Interviewer: The target is an EfeO-type cupredoxin-like domain-containing protein from bacteria: MHLRRPRPSRLLWAVALVMGGAALAVAQEPAQHRREFTIVAKDYVFTPDRLEVSQDDLVKIILHSEDVPVSFAIDAYRIFKRVAGMSSISFEFRADQAGTFTFYCNLTTDPRCKDMRGVLSVRAR

The starting antibody Fv is: VH: QVQLQQSGAELVRAGSSVKMSCKASGYTFTDYEMNWVKQRPGQGLEWIGYIDPEDGETSYNEKFKGKTTLTVDRSSSTAYMQLRSLTSEDAAVYFCARGEGENPKRSSTERPSWGQGTTLTVSS VL: DIQMTQTTSSLSASLGDRVTISCRASQDVRKFVNWYQQKPDGTVKLLIYYGSNLASGVPSRFSGSGSGTDYSLTISNLEHEDIATYFCQQFLYDPWTFGGGTKLEIK

This is the structural model for those sequences.
């Protein structure tokens, strides 16, 4: 029985075992995964407000506002994206920095935007 | 100090294309979207769209899809707008305008900043 | 698209006057309205954002007000440097749309 690679909660891999003789676990090399999240902005709240990925994952964000213009900013990743009210955008980035990062609304023209925040958690390999 | 320096006036034949530039300085070019706006004589302002200089993603006003292409050169902090298949309706002044944003870790002004405009004249 | 209407295209006033420029949206824009000044040389700057907030470096004699569909820009104690065309703009929904402008002249 070989390596069972525990993966972050965003992706699980199960190895089917074969009956008969010795049961063998197939070791699987870590792979870059595609992760997709739909984030809804409504009433100055991001939903979900917590994202968990593994380092080097290719992350796609679909950001939809149900009401007013907002932005989605993560300083360390140089992400600064705006979406209009009742509209959607999508963008991708590679999660190449491990750690915990705040994402937030950074529009200066709406004083309530600053209350919008969430957390991106990037697990080291 | 934020500055947006646009390329000079253009006189271009109907049916051809033109590409104009907007060079940014005084801020981190990739941190703010770049908008483009059209102003015909005696008309109001029309929003064309924007580009995110970090990844090249664009969003266009439907009225200008197929007419315009927005691009950037990150190494020179320059945004470009190309207009194709020019007609007399394209004769206008075109502005670039930096989007807004606030980052608590920066001390610079976060309000929109506009270029001086590029005048396009279209000849028959 | 949201239509922004400035019914007054041209306005004459005297130095020291108080003038009000109106802007009406075709639907509720929830105070997502900016006001811009375009000087005679063509340069454009932001005056007011989010209906009533004064932009940095703009004189306090400028003010914005309104809600819903009806917005206005007020210039108190009019000065010669205020000769310009003034535009409202909604930024609630894409595409961003602008009013037709109000040209202010000093008589």
């Amino acid at each position: 029985m070989h390596l069972r690679r525990p993966r972050p909660s965003r992706l699980l891999w199960a190895v089917a075992l074969v009956m008969g003789g010795a049961a063998l676990a197939v070791a699987q090399e870590p792979a870059q995964h595609r992760r997709e999240f739909t984030i809804v902005a409504k009433d100055y709240v991001f939903t979900p407000d917590r994202l968990e990925v593994s380092q080097d994952d290719l992350v796609k964000i679909i950001l939809h506002s149900e009401d007013v213009p907002v932005s989605f900013a993560i300083d360390a990743y140089r992400i600064f994206k705006r979406v209009a009210g009742m509209s959607s955008i999508s963008f991708e980035f590679r999660a190449d920095q491990a750690g915990t990062f705040t994402f937030y609304c950074n529009l200066t023209t709406d004083p309530r935007c600053k209350d919008m925040r969430g957390v991106l958690s990037v697990r080291a390999r | 100090q934020v500055q947006l320096q646009q390329s000079g006036a253009e006189l271009v034949r109907a049916g051809s294309s033109v590409k104009m530039s907007c060079k940014a300085s005084g801020y981190t070019f990739t941190d703010y979207e770049m908008n483009w706006v059209k102003q015909r004589p005696g008309q109001g302002l029309e929003w064309i769209g924007y580009i995110d200089p970090e990844d090249g993603e664009t969003s266009y006003n439907e009225k200008f899809k197929g007419k315009t292409t927005l691009t950037v050169d990150r190494s020179s902090s320059t945004a470009y707008m190309q207009l194709r298949s020019l007609t007399s309706e394209d004769a206008a002044v075109y502005f670039c305008a930096r989007g807004e944003g606030e980052n608590p870790k920066r001390s610079s002004t976060e309000r929109p900043s506009w270029g001086q405009g590029t005048t396009l004249t279209v000849s028959s | 698209d949201i239509q922004m209407t400035q019914t007054t295209s041209s306005l004459s006033a005297s130095l020291g006057d108080r003038v009000t420029i109106s802007c009406r949206a075709s639907q509720d824009v929830r105070k997502f309205v900016n006001w811009y000044q375009q000087k005679p040389d063509g340069t454009v700057k932001l005056l007011i954002y989010y209906g009533s907030n004064l932009a940095s470096g703009v004189p306090s004699r400028f003010s914005g007000s309104g809600s819903g569909t009806d917005y206005s820009l007020t210039i108190s104690n009019l000065e010669h440097e205020d000769i310009a065309t003034y535009f409202c703009q909604q930024f609630l929904y894409d595409p961003w749309t602008f009013g037709g402008g109000t040209k202010l002249e000093i008589k």

Designer: Every structure and binding outcome here is a prediction from a computed model, not a measurement.

Interviewer: Numbering sequentially along each chain, the first mutant is light Y50S+L92Y. Light Y50 rests on target T109 and P111, while light L92 touches target V68 and shares a backbone hydrogen bond with G85. Is the pair harmful or helpful?

Designer: Harmful, the prediction says, so the starting design remains the baseline. Light S50 hydrogen-bonds to the backbone of target T109, and light Y92 adds target D67, P69 and M86 to its neighbours. However, the heavy chain loses contacts with target F80, K81 and R82. The local gains may cost fit elsewhere, though neither mutation can be singled out.

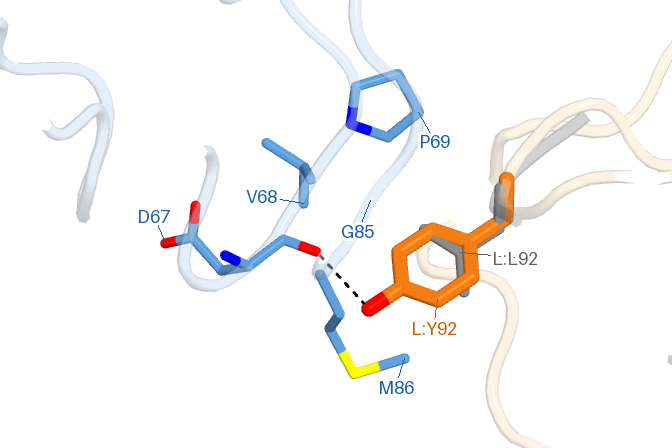
Light L92Y, with the old side chain gray, the new one orange, and target D67, V68, P69, G85 and M86 blue. In every panel, a dashed line is a polar contact in that particular model; the text goes by what most predictions agree on, which may be fewer bonds.

Interviewer: Heavy E102 touches target T108 and shares a backbone hydrogen bond with N106. How does E102Q alter recognition of the target?

Designer: Predicted recognition improves, and this becomes the baseline. Heavy Q102 lies against target R78 instead, while heavy E100 gains contact with target F80 and L107 and a hydrogen bond to the T108 backbone. Removing a negative charge near heavy E100 may let CDR-H3 settle more snugly.

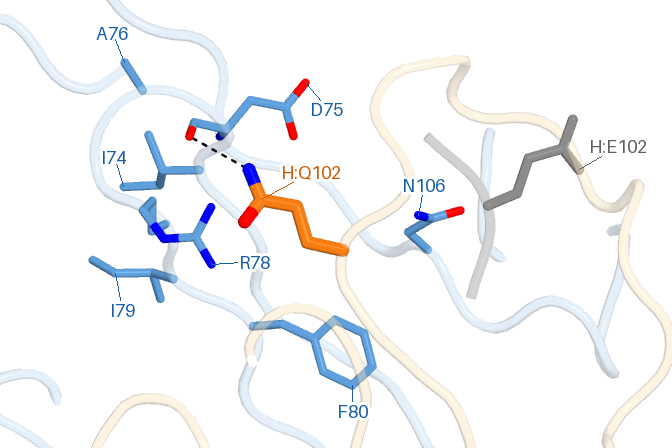
Heavy E102Q near target R78, F80 and N106, with the old binder laid onto the new pose.

Interviewer: Suppose heavy E54S+T109D is introduced. Heavy E54 forms a salt bridge with target R78, and heavy T109 has no lasting contact. What happens to binding?

Designer: Little change is predicted, and the baseline stays. Heavy S54 only grazes target K81, and heavy D109 still has no steady partner. The salt bridge seems dispensable, or perhaps new packing of heavy E33 and E100 against target R82 offsets its loss.

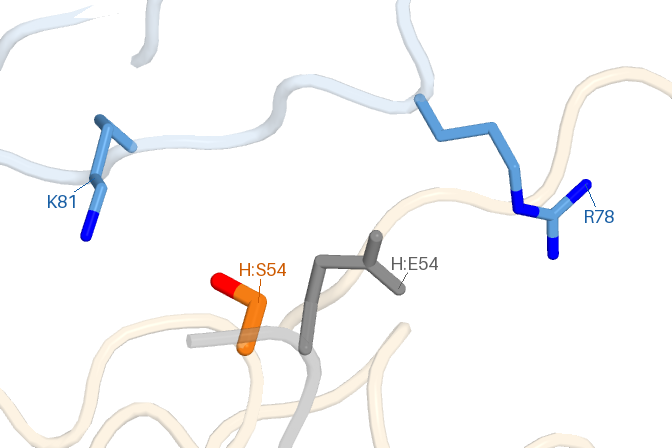
Heavy E54S with target R78 and K81.

Interviewer: Heavy D52 makes a salt bridge with target K81, and light L92 meets target V68 and G85. What is the expected outcome of heavy D52Y + light L92A?

Designer: Binding is expected to be greatly impaired relative to the baseline. Heavy Y52 trades the bridge for contact with target F80, and light A92 keeps its backbone bond but no longer reaches target V68. The binder shifts, losing contacts with target R78. Either the missing charge or the shortened hydrophobic side chain could be responsible.

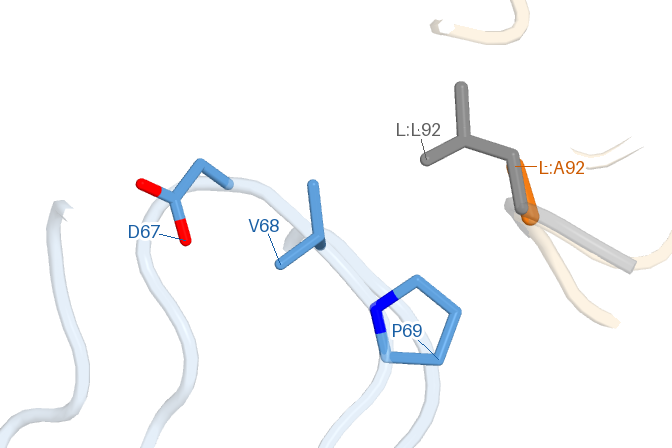
Light L92A with target D67, V68 and P69.

Interviewer: Tell me what heavy E54Y+G101I does to affinity. Heavy E54 pairs with target R78, and the backbone of heavy G101 hydrogen-bonds to target N106.

Designer: It lowers predicted affinity. Heavy Y54 touches target R78 without a salt bridge, and heavy I101 sits against target S71 and L107 without the backbone bond. Heavy E100 comes away from target F80 and L107. A branched side chain may distort the loop where glycine fits, although the tyrosine could contribute too.

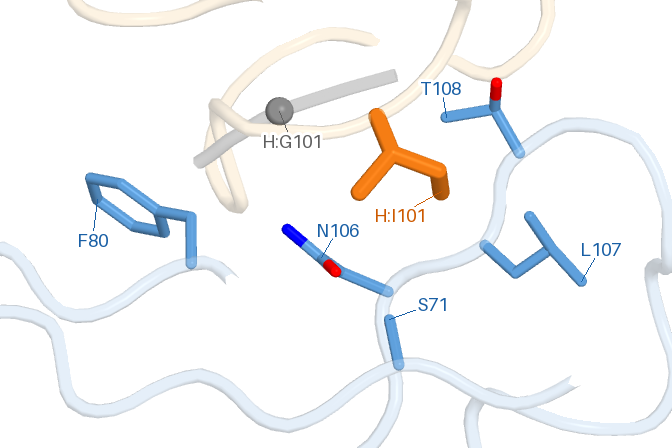
Heavy G101I with target S71, F80, N106, L107 and T108.

Interviewer: Light Y93 lies over target G85 and M86. Is Y93R harmful or helpful?

Designer: Apparently harmful, in the model. Light R93 keeps target M86 but loses G85. A flat aromatic ring probably covers this exposed stretch of backbone better than a flexible, charged side chain does.

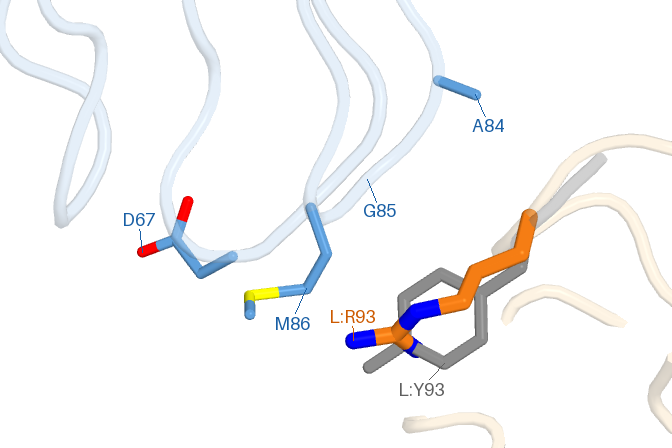
Light Y93R with target D67, A84, G85 and M86.

Interviewer: Light F32 nestles against target V68, P69 and D110. Light D94 forms a salt bridge with target R82 and touches A84. How does light F32D+D94W alter recognition?

Designer: Predicted recognition worsens sharply. The model cannot place the binder reliably, so no new contacts explain the result. On chemistry alone, aspartate would bring a negative charge near target D110, and tryptophan would remove a charged partner of target R82.

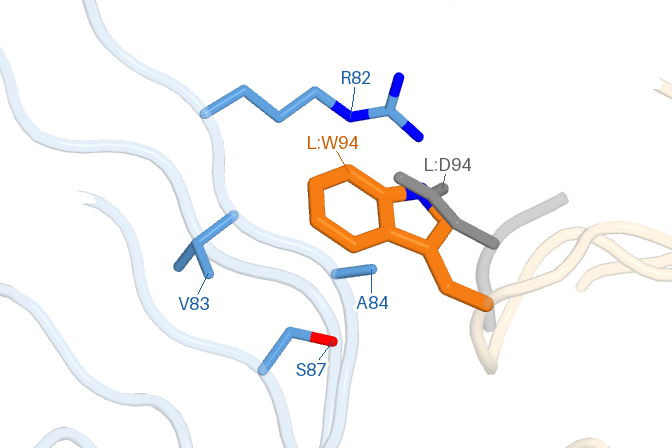
Light D94W with target R82, V83, A84 and S87.

Interviewer: Suppose the mutant is heavy G101D + light F32M, replacing the glycine bonded to target N106 and the ring on target V68, P69 and D110. What happens to binding?

Designer: It is predicted to weaken greatly. Heavy D101 touches target T108 and loses the backbone bond, while light M32 keeps target V68 and P69 but not D110. The binder shifts as well. Reduced loop flexibility and the loss of the broad ring are both plausible causes.

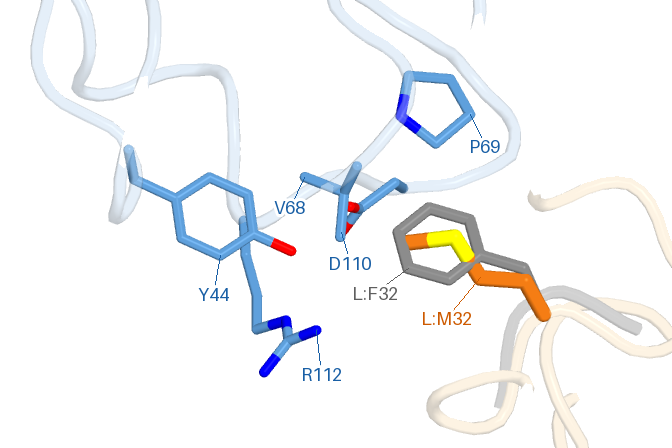
Light F32M with target Y44, V68, P69, D110 and R112.

Interviewer: Heavy E100 touches target F80, L107 and T108 and hydrogen-bonds to T108 and T109. Light F32 still covers target V68, P69 and D110. How should heavy E100I + light F32M compare with the baseline?

Designer: Modelled binding is severely impaired. Heavy I100 has no lasting contact, light M32 again misses target D110, and the binder moves, giving up contacts with target R78. An isoleucine side chain cannot hydrogen-bond to the threonines, which likely matters, but its effect is not separated from the methionine's.

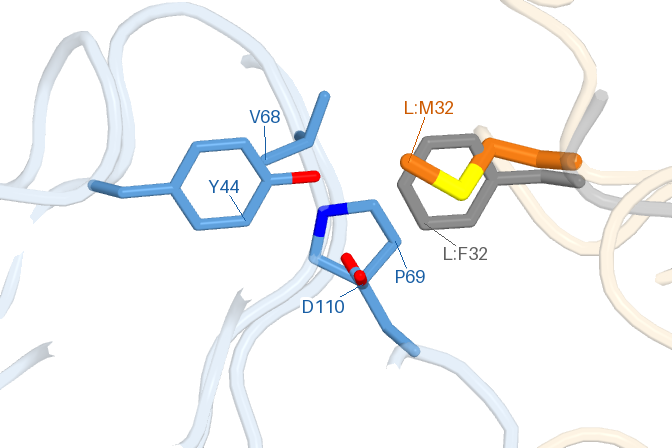
Light F32M with target Y44, V68, P69 and D110.

Interviewer: Tell me what heavy D52G+G101A does to affinity. The old residues supply the salt bridge to target K81 and the backbone bond to target N106.

Designer: It lowers computed affinity by a wide margin. Both interactions disappear: heavy G52 holds nothing steadily, and heavy A101 merely brushes target F80 and T108. Heavy E100 and Q102 lose packing too. Even a methyl group may disturb this loop, though the lost bridge could equally explain the drop.

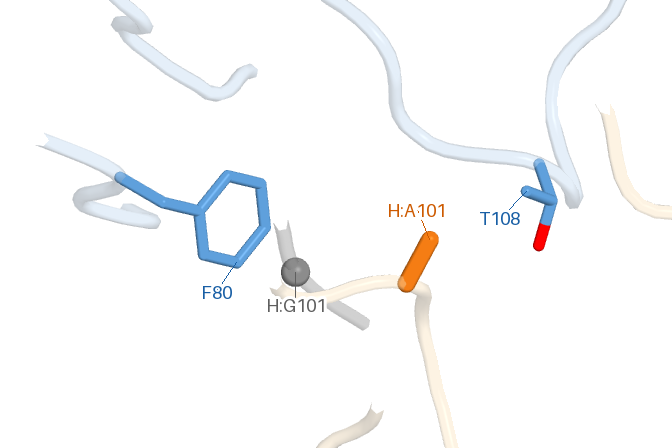
Heavy G101A with target F80 and T108.

Interviewer: In the baseline, heavy E54 pairs with target R78 and light Y50 touches target P111. Is heavy E54G + light Y50S harmful or helpful?

Designer: Helpful, by prediction, and both mutations join heavy E102Q in the baseline. Heavy G54 has no stable contact, while light S50 hydrogen-bonds to the backbone of target T109. Light R30 gains contact with target V68 and a backbone hydrogen bond to R112. Those light-chain gains also appear in the first mutant, so serine may let the light chain sit closer. Still, neither mutation is tested alone.

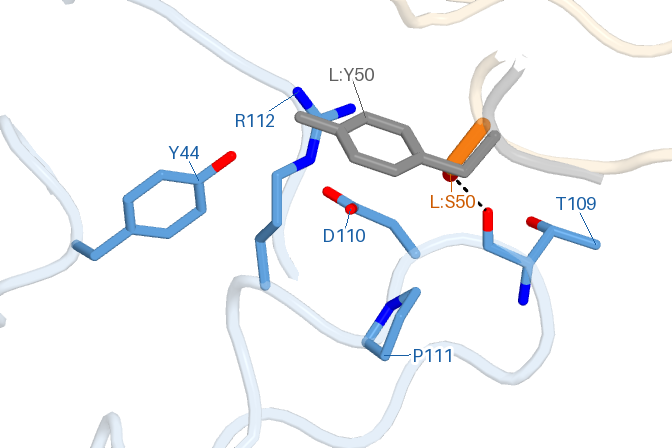
Light Y50S with target T109, D110, P111 and R112.

Interviewer: Heavy E100 now touches target F80, R82 and L107 while bonding to T108 and T109, and light D94 touches target A84. How does heavy E100D + light D94E alter recognition?

Designer: Recognition is predicted to become far worse. Heavy D100 forms a salt bridge with target R82 and still bonds to the threonine side chains, but loses their backbones along with target F80 and L107. Light E94 stays on target A84. Both charges are preserved, so side-chain length probably matters, and the contacts point more toward heavy position 100.

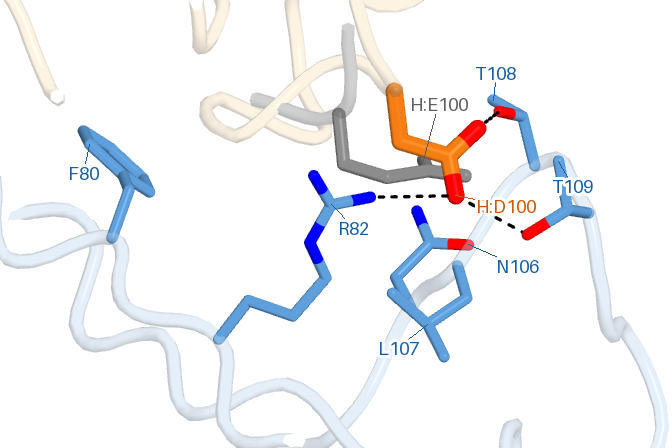
Heavy E100D with target F80, R82, L107, T108 and T109.

Interviewer: Suppose heavy G99L+N103G is introduced. Heavy G99 has no steady contact, and heavy N103 only skims target N106. What happens to binding?

Designer: It is expected to improve, and both mutations enter the baseline. Heavy L99 just grazes target T109, while the heavy G103 backbone hydrogen-bonds to target N106. Heavy K105 gains packing and a backbone bond with target Y104, and heavy D31 meets target F80. Glycine may allow a turn that lays CDR-H3 along the target, though leucine could also shape the loop.

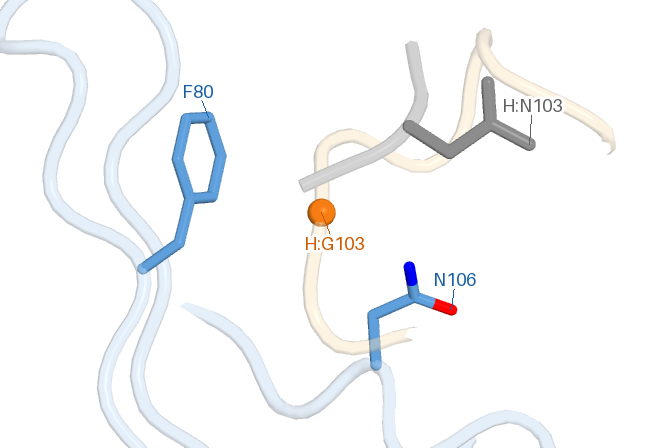
Heavy N103G with target F80 and N106.

Interviewer: Light F32 now contacts target V68, P69, D110 and R112. What is the expected outcome of F32E?

Designer: Predicted binding is far poorer than the baseline's. Light E32 keeps target P69 and gains a salt bridge with R112, but it loses V68 and sits near the similarly charged D110. The bridge apparently cannot repay the repulsion and the lost hydrophobic packing.

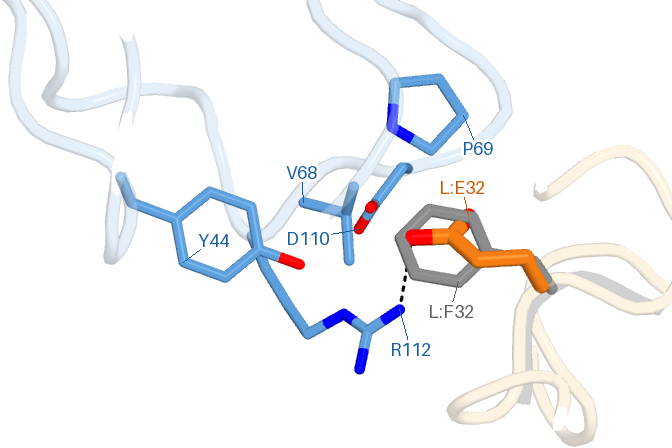
Light F32E with target V68, P69, D110 and R112.

Interviewer: Which design comes out best overall?

Designer: The one carrying heavy E54G+G99L+E102Q+N103G and light Y50S. It has a confidently modelled interface and is predicted to bind far better than the start. Its sequence is: VH: QVQLQQSGAELVRAGSSVKMSCKASGYTFTDYEMNWVKQRPGQGLEWIGYIDPGDGETSYNEKFKGKTTLTVDRSSSTAYMQLRSLTSEDAAVYFCARLEGQGPKRSSTERPSWGQGTTLTVSS VL: DIQMTQTTSSLSASLGDRVTISCRASQDVRKFVNWYQQKPDGTVKLLIYSGSNLASGVPSRFSGSGSGTDYSLTISNLEHEDIATYFCQQFLYDPWTFGGGTKLEIK

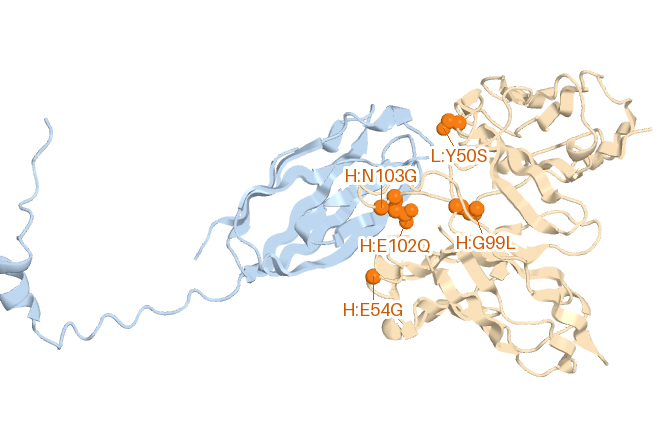
The whole final complex, with the target pale blue, the binder pale orange, and side chains that differ from the start as orange spheres.

Interviewer: So what does this target want from a binder?

Designer: The predictions favor acidic partners for the target's basic strand: heavy D31 for R78, heavy D52 and D55 for K81, and heavy E33 and light D94 for R82. The acid at heavy 54 appears expendable.

Along target Y104 to T109, they favor a CDR-H3 that makes backbone hydrogen bonds, with glycines at heavy 101 and 103, the latter alongside leucine at 99. Heavy 100 appears to need glutamate's reach and hydrogen bonding, while heavy 102 does better as neutral glutamine.

In the light chain, they favor aromatic rings at 32, against target V68 and P69, and at 93, over target G85 and M86. Light L92 is retained on target V68, and a small hydroxyl side chain at light 50 suits the backbone of target T109.

They argue most directly against an acid at light 32 and arginine at light 93. On the less certain evidence of paired mutations, they also discourage replacing heavy D52, E100 or G101, or light L92 or D94.